# Stepwise mutation of a nanobody against Immunity protein 50

The target is Immunity protein 50 from Actinomycetes, possibly a single domain of it: MADYWDLPGLAEVYFEDSWVLDVIAQPGRVGLDMDIVLRESHPDYRPPAPGEQYCYRRGRLIFAQVRSLSWQDQGAPPATDASGDHDYGSIDEFEVEEGNFTLTGDFGTVRLTSAAPQIVWAPTAGS

The starting nanobody, numbered sequentially like the target: EVQLVESGGGLVQAGGSLRLSCAASGSILSTHKTRWYRQAPGKQRELVASITRRGRLTYVDSVKGRFTISRDNAENTLYLQMNSLKPEDTAVYYCWDVDLDGGPNEYWGQGTQVTVSS

Predicted structure:
């Protein structure tokens, strides 16, 4: 029994206020495209931009070596903002039990067995 | 300083009901992720029910339809209504709270014993 902030590299992010933009399931791999909240302890932390509550960074949360996948309520429609942009809210629960992961949010419930997840950050502007 | 105090445990016959309470001080439960856990003798502590920060309720399958988690914002108190109790529900029940905004700061209560006799 553990929470995601006990996993390597995830103590400095805050998934409960991050945005899930898409969930992509492929053989052996599940990725969540996200706008991820960085905590102040994160080395790339910056004060929030004007009009934003948190410091956000685009990235993908990736589960590799996926050996099993169950996705309840798959196909739930996303929320759409006034600009037509879609999101699936936050990751409301992220349960961790020895290679077994359960993620719950507006995207449904994703249960999987895999390697520990990693974040792949989007390139920053000006690179 | 955060303190969580559970109450409402006891001995009850199978099929009976109990209502557990967790009073919080130094923490504001209405904006936090909160959970009930339980630990039976010789077993690992397990999640029973959760209220997420956004208000989503989750339950372990073995208690769905029998247990209800709720929160009273005015009294800053978390509840667990336990109906149709079974001997396998016998455990120490723990309240858990996390403040996520400044970093995950987790707090545990001392636990309350629930014993369900056949």
């Amino acid at each position: 029994m553990a929470d995601y902030w006990d996993l390597p590299g995830l103590a400095e992010v805050y998934f409960e206020d991050s945005w899930v933009l898409d969930v992509i399931a492929q053989p052996g791999r599940v990725g969540l495209d996200m706008d991820i909240v960085l905590r102040e302890s994160h080395p790339d932390y910056r004060p929030p931009a004007p009009g934003e509550q948190y410091c956000y960074r685009r990235g993908r949360l990736i589960f590799a070596q996926v050996r099993s996948l169950s996705w309840q309520d798959q196909g739930a429609p996303p929320a759409t903002d006034a600009s037509g942009d879609h999101d699936y809210g936050s990751i409301d629960e992220f349960e961790v039990e020895e290679g077994n992961f359960t993620l719950t949010g507006d995207f449904g419930t994703v249960r999987l067995t895999s390697a520990a997840p990693q974040i792949v950050w989007a390139p920053t502007a000006g690179s | 300083e955060v303190q969580l105090v559970e109450s409402g445990g006891g001995l009850v016959q199978a099929g009976g009901s109990l209502r557990l309470s967790c009073a919080a001080s130094g923490s504001i439960l209405s904006t936090h992720k909160t959970r009930w856990y339980r630990q039976a003798p010789g077993k690992q502590r397990e999640l029973v029910a959760s209220i997420t920060r956004r208000g989503r309720l989750t339950y372990v399958d073995s208690v769905k339809g029998r247990f209800t988690i709720s929160r009273d914002n005015a009294e800053n108190t978390l509840y667990l209504q336990m109906n149709s109790l079974k001997p396998e529900d016998t455990a120490v029940y723990y309240c858990w709270d996390v403040d996520l905004d400044g970093g995950p700061n987790e707090y545990w209560g001392q636990g309350t014993q629930v014993t369900v006799s056949s």

All structures and changes in binding described here are computational predictions, and none has been checked by experiment.

## Step 1: L to V at position 100

Changing L to V at position 100 is predicted to make binding much worse. In the parent sequence, this CDR3 leucine lies against the target's W5, Y14 and E16, and its backbone hydrogen-bonds to the target's R39. The variant has no reliable docked structure. Valine is shorter and branches next to the backbone, so it may fail to reach the aromatic rings.

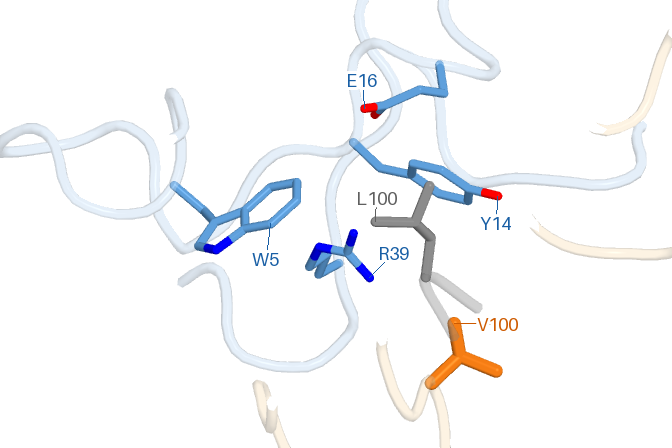
L to V at position 100, overlaid on the parent's pose near W5, Y14, E16 and R39, with the old side chain gray, the new one orange and target residues blue. In every panel, a dashed line is a polar contact in that particular model; a bond that most other predictions lack is treated as absent in the text.

## Step 2: R to G at position 54, V to M at position 98

With R to G at position 54 and V to M at position 98, the design scores far below the parent sequence and cannot be placed with confidence. The binder's R54, in CDR2, forms a hydrogen bond to target S90 and a salt bridge to target D106, neither of which glycine can supply. In CDR3, methionine puts a longer chain where V98 rests on target W5. Either mutation could be responsible.

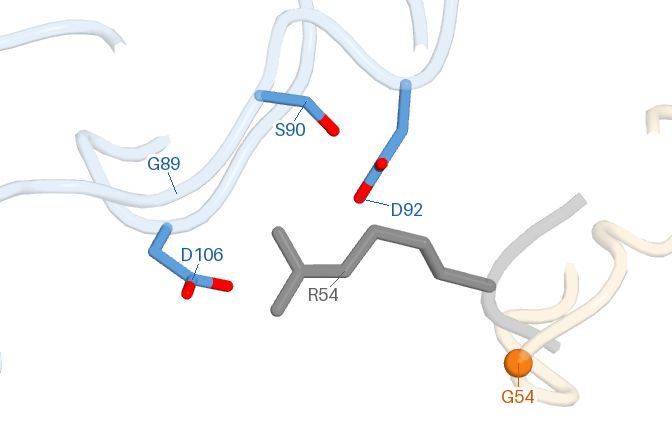
R to G at position 54, overlaid on the parent's pose near target S90, D92 and D106.

## Step 3: R to Y at position 54, R to T at position 56

Pairing R to Y at position 54 with R to T at position 56 is predicted to be very harmful. Both CDR2 arginines form salt bridges with target D106, and R56 also pairs with target D92 and lies against G105. No dependable pose emerges for the variant. Removing two positive charges beside these aspartates is a plausible cause.

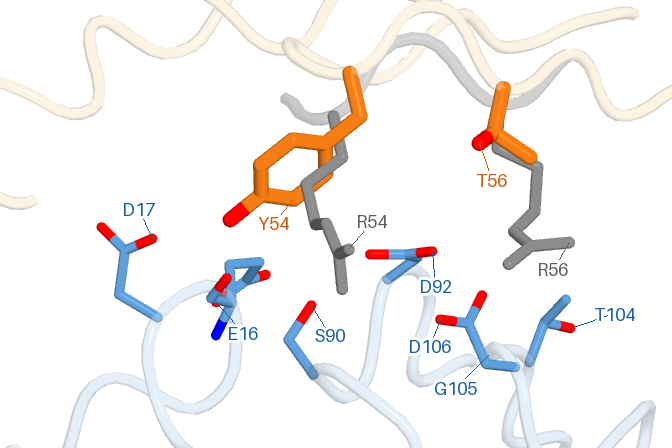
R to Y at position 54 and R to T at position 56, overlaid on the parent's pose near target S90, D92, G105 and D106.

## Step 4: L to Q at position 100

The mutation L to Q at position 100 comes out far behind in the prediction, leaving the binding mode uncertain. Glutamine has the length that valine lacks, but it brings a polar amide to where leucine meets target W5 and Y14. This suggests that the site needs nonpolar surface as well as reach.

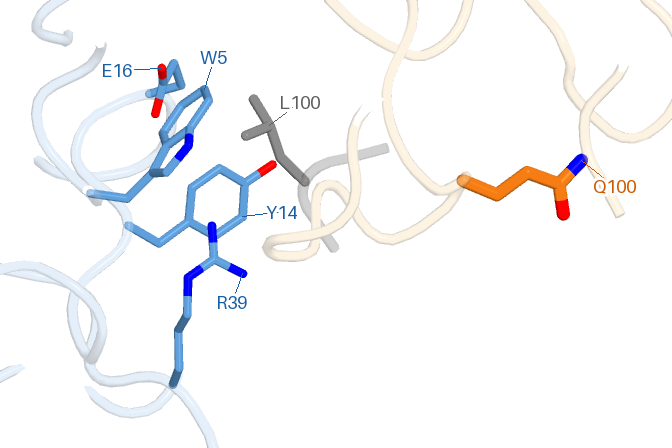
L to Q at position 100, overlaid on the parent's pose near target W5, Y14, E16 and R39.

## Step 5: K to I at position 33

A design carrying K to I at position 33 ranks much lower, with no trustworthy complex. The CDR1 lysine lies against target E16 and E93, forms salt bridges with both, and hydrogen-bonds to the backbone of target D92. Isoleucine has no charge or side-chain donor, so it would probably leave these groups short of a partner.

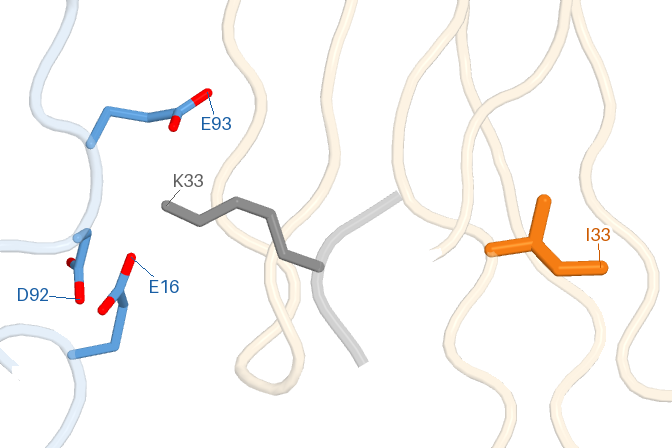
K to I at position 33, overlaid on the parent's pose near target E16, D92 and E93.

## Step 6: T to N at position 58, L to F at position 100

Together, T to N at position 58 and L to F at position 100 are predicted to bind far worse. The binder's T58, in CDR2, has no consistent target contact in the parent sequence, and phenylalanine seems a reasonable match for target W5 and Y14. Yet the variant finds no convincing pose, a result the contacts do not explain.

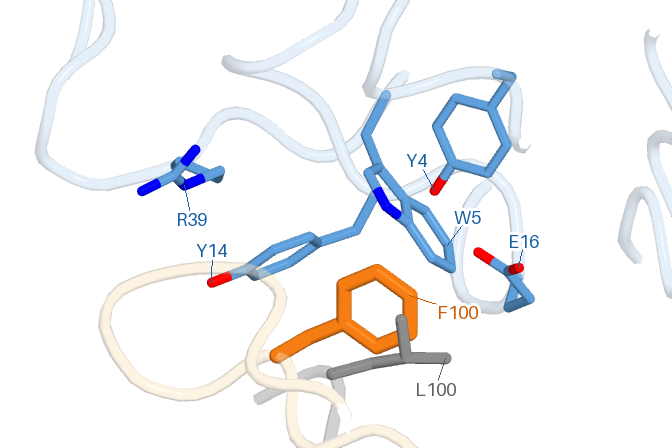
L to F at position 100, with target Y4, W5, Y14, E16 and R39.

## Step 7: T to I at position 31, R to K at position 56, L to F at position 100

The combination of T to I at position 31, R to K at position 56 and L to F at position 100 scores far above the parent sequence and replaces it. F100 lies against target W5 and Y14 and keeps the backbone bond to R39, though it no longer touches E16. K56 retains the salt bridge to target D106 and still touches D92, without the salt bridge there. CDR1 position 31 makes no lasting contact before or after.

Other binder residues adjust. H32 meets target Y14, L47 meets target E93, and R54 trades its salt bridge with D106 for a hydrogen bond to the backbone of target D17. Y37 leaves target M1, and R53 loses its bond to target Y14.

Ring-on-ring packing may help, but the gain belongs to the three mutations as a group. Since F100 also appears in step 6, its effect has to be read alongside its companions.

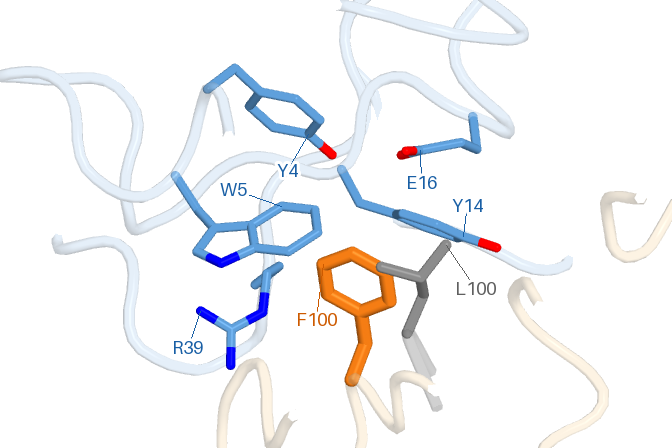
L to F at position 100, with target Y4, W5, Y14, E16 and R39.

## Step 8: H to F at position 32, F to K at position 100

Introducing H to F at position 32 and F to K at position 100 puts the design far behind in the prediction, without a credible pose. Both original residues touch target Y14. Lysine removes the ring next to target W5 and could bring a positive charge near R39, while the bulkier F32 might crowd Y14. The two effects cannot be separated.

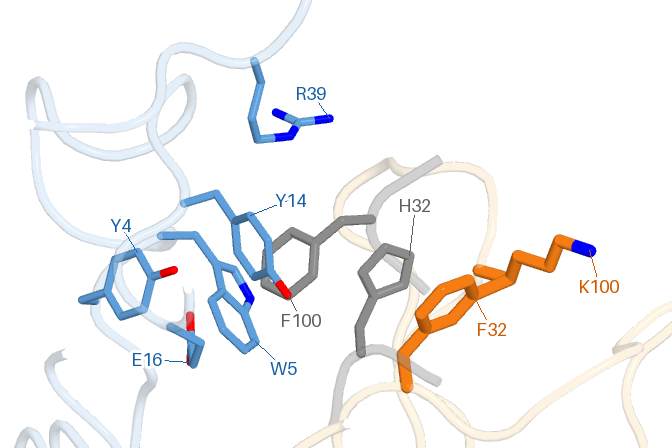
H to F at position 32 and F to K at position 100, overlaid on the parent's pose near target W5, Y14, E16 and R39.

## Step 9: R to N at position 53

With R to N at position 53, the nanobody is predicted to bind better and becomes the parent sequence. This CDR2 residue exchanges a salt bridge with target D17 for a hydrogen bond to the same aspartate, and binder H32 loses contact with target Y14. A compact amide may satisfy D17 with less crowding than a long arginine. Even on an acidic surface, a positive charge is not always the preferred partner.

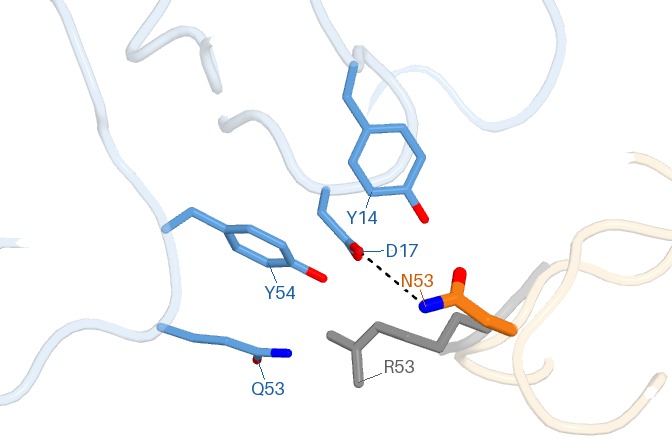
R to N at position 53, with target Y14, D17, Q53 and Y54.

## Step 10: K to R at position 33

Substituting K to R at position 33 is predicted to be strongly harmful, and no reliable complex results. The charge is preserved, but arginine's broad, flat tip may not fit where lysine's small amino group joins target E16, E93 and the D92 backbone. Taken with step 5, this points to a need for both charge and shape.

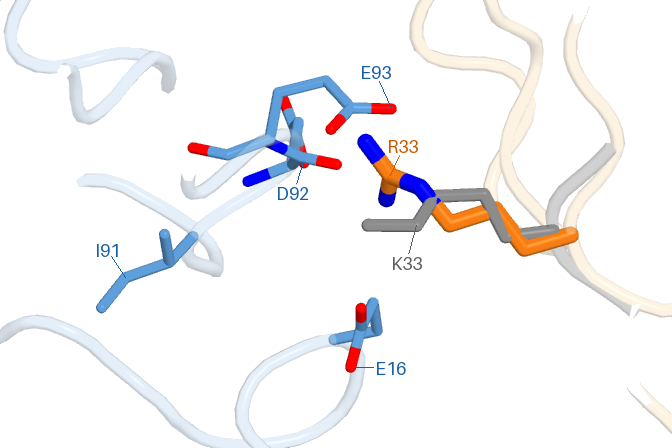
K to R at position 33, overlaid on the parent's pose near target E16, D92 and E93.

## Step 11: T to I at position 52

The mutation T to I at position 52 ranks far lower, and its placement on the target is uncertain. In the parent sequence, this CDR2 threonine sits against target D92. Isoleucine adds bulk and removes a hydroxyl, which probably makes it a poorer neighbor for a carboxylate.

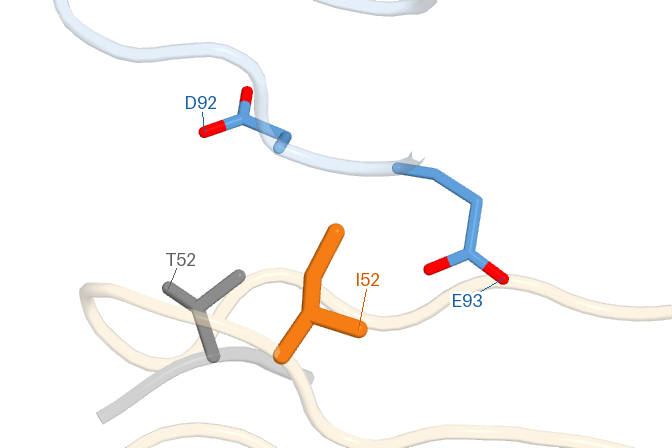
T to I at position 52, with target D92 and E93.

## Step 12: S to G at position 50, F to L at position 100

Combining S to G at position 50 with F to L at position 100 scores well below the parent sequence, a large drop with no dependable pose. Glycine removes the CDR2 hydroxyl that hydrogen-bonds to target E93. Leucine, the starting residue, offers less surface than F100, which in this parent touches target W5, Y14 and E16. Both losses may contribute.

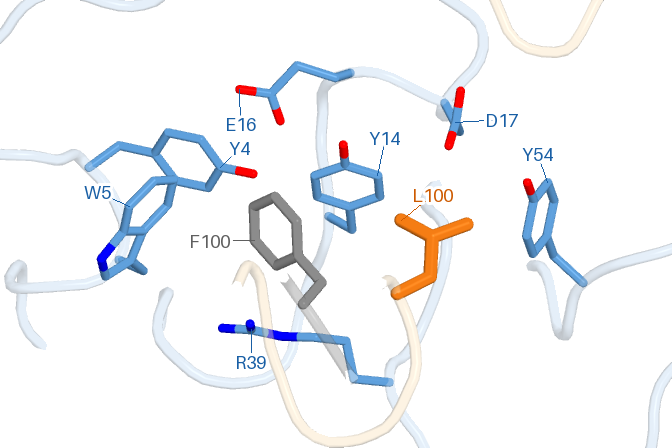
F to L at position 100, with target residues including W5, Y14, E16 and R39.

## Step 13: F to W at position 100, E to V at position 106

The pair F to W at position 100 and E to V at position 106 comes out ahead in the prediction and is carried into the parent sequence. The larger W100 ring spans target Y4, W5, Y14 and R39, although the E16 contact and the backbone bond to R39 disappear.

The binder's E106, also in CDR3, touches and hydrogen-bonds to target W5 but sits near the like charges of target D3 and D6. Valine only grazes W5 and removes that charge. Elsewhere, binder R54 loses its hydrogen bond to target S90. Broader aromatic packing and reduced repulsion could each explain the gain.

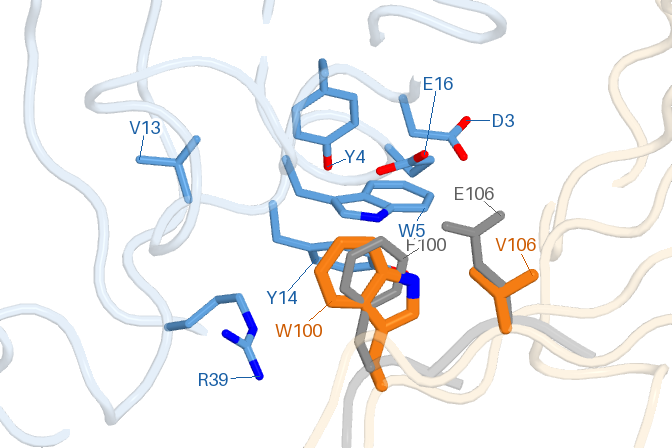
F to W at position 100 and E to V at position 106, with target residues including D3, Y4, W5, Y14 and R39.

## Step 14: T to I at position 52, R to Q at position 54, G to I at position 103

A variant with T to I at position 52, R to Q at position 54 and G to I at position 103 is predicted to bind much worse. I52 still touches target D92. Q54 gives up the salt bridge that R54 now makes with target D17 and merely brushes target Q53. In CDR3, I103 loses glycine's backbone bond to target R39.

The binder gains contacts from H32 and N53 to target D17, and a salt bridge from K56 to target D92. It loses K33's packing against target E93, R35's salt bridge to target D3 and L47's contact with target E95. Step 11 makes I52 a suspect, but the other mutations also remove interactions.

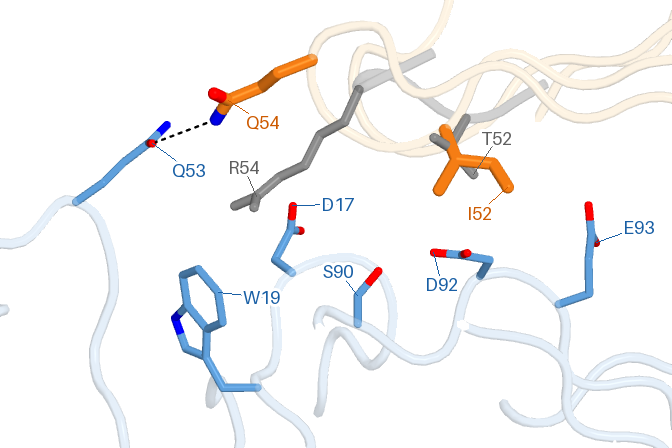
T to I at position 52 and R to Q at position 54, with target residues including D17, Q53 and D92.

## Step 15: N to S at position 53, W to N at position 96, P to V at position 104

Making N to S at position 53, W to N at position 96 and P to V at position 104 yields a design that ranks lower. S53 has only glancing contact with target Y14 and D17, in place of asparagine's hydrogen bond. In CDR3, N96 loses tryptophan's contact with target W5, while V104 keeps the one proline makes.

Binder R54 regains its bond to target S90, W100 shifts from target Y4 toward E16, and S50 no longer packs against target E93. The smaller side chains at 53 and 96 are likely contributors, though neither is tested alone.

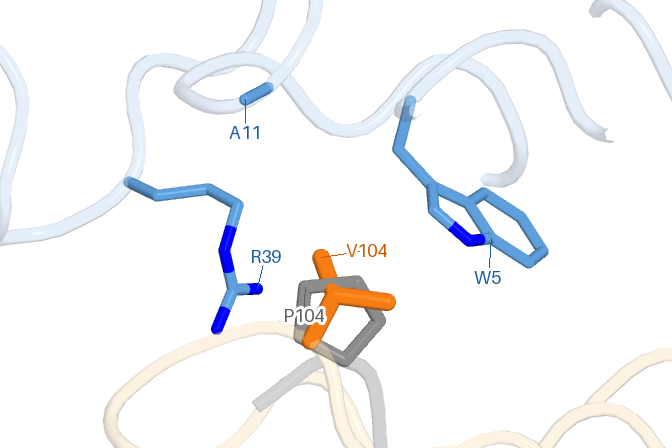
P to V at position 104, with target W5, A11 and R39.

## Step 16: V to F at position 98

Changing V to F at position 98 is predicted to be very harmful and gives no convincing pose. Target W5 already has binder W96, V98, W100 and P104 around it, so another ring may find no room. The methionine variant in step 2 fits this reading, although it carries a second mutation.

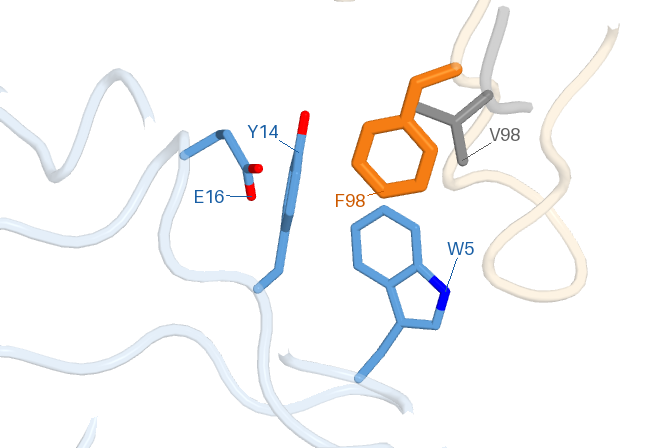
V to F at position 98, overlaid on the parent's pose near target W5, Y14 and E16.

## The resulting design and the target's preferences

The best design comes from step 13. It has a confidently modelled interface and is predicted to bind far better than the start. It carries T to I at position 31, R to N at position 53, R to K at position 56, L to W at position 100 and E to V at position 106.

Its sequence: EVQLVESGGGLVQAGGSLRLSCAASGSILSIHKTRWYRQAPGKQRELVASITNRGKLTYVDSVKGRFTISRDNAENTLYLQMNSLKPEDTAVYYCWDVDWDGGPNVYWGQGTQVTVSS

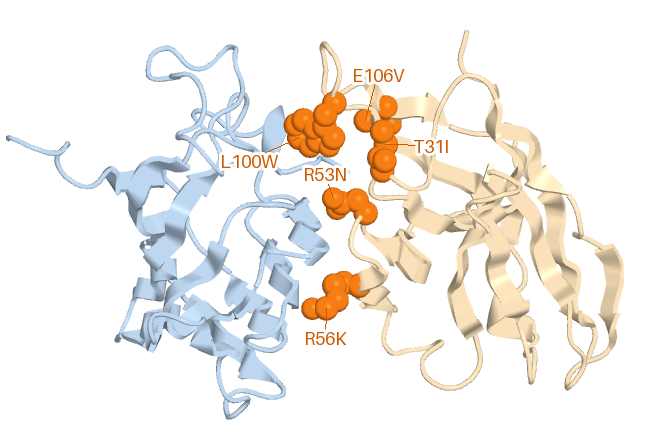
The whole final complex, with the target pale blue, the binder pale orange and the side chains that differ from the start as orange spheres.

On the target's aromatic patch of Y4, W5 and Y14, the predictions favor a large nonpolar residue at binder position 100, with tryptophan in the top design. W96, a compact V98 and P104 complete the packing around target W5, and G103 offers its backbone to target R39. A neutral residue at binder position 106 appears to suit the nearby target D3 and D6.

On the acidic surface, they favor precisely placed charges and hydrogen-bond donors. Binder K33 bridges target E16 and E93, R35 pairs with D3 and E93, and K56 pairs with D106. Binder N53 and R54 share target D17, while the small, polar S50 and T52 sit against target E93 and D92. Framework residues extend the interface, with Y37, R45 and W108 on target M1, L47 on target E93 and E95, and D61 paired with target R111.

The predictions argue against replacing the binder's K33, even with arginine, against added bulk at 52 or 98, and against a short or polar side chain at 100. Variants that lose R54 also fare poorly, although each carries other mutations.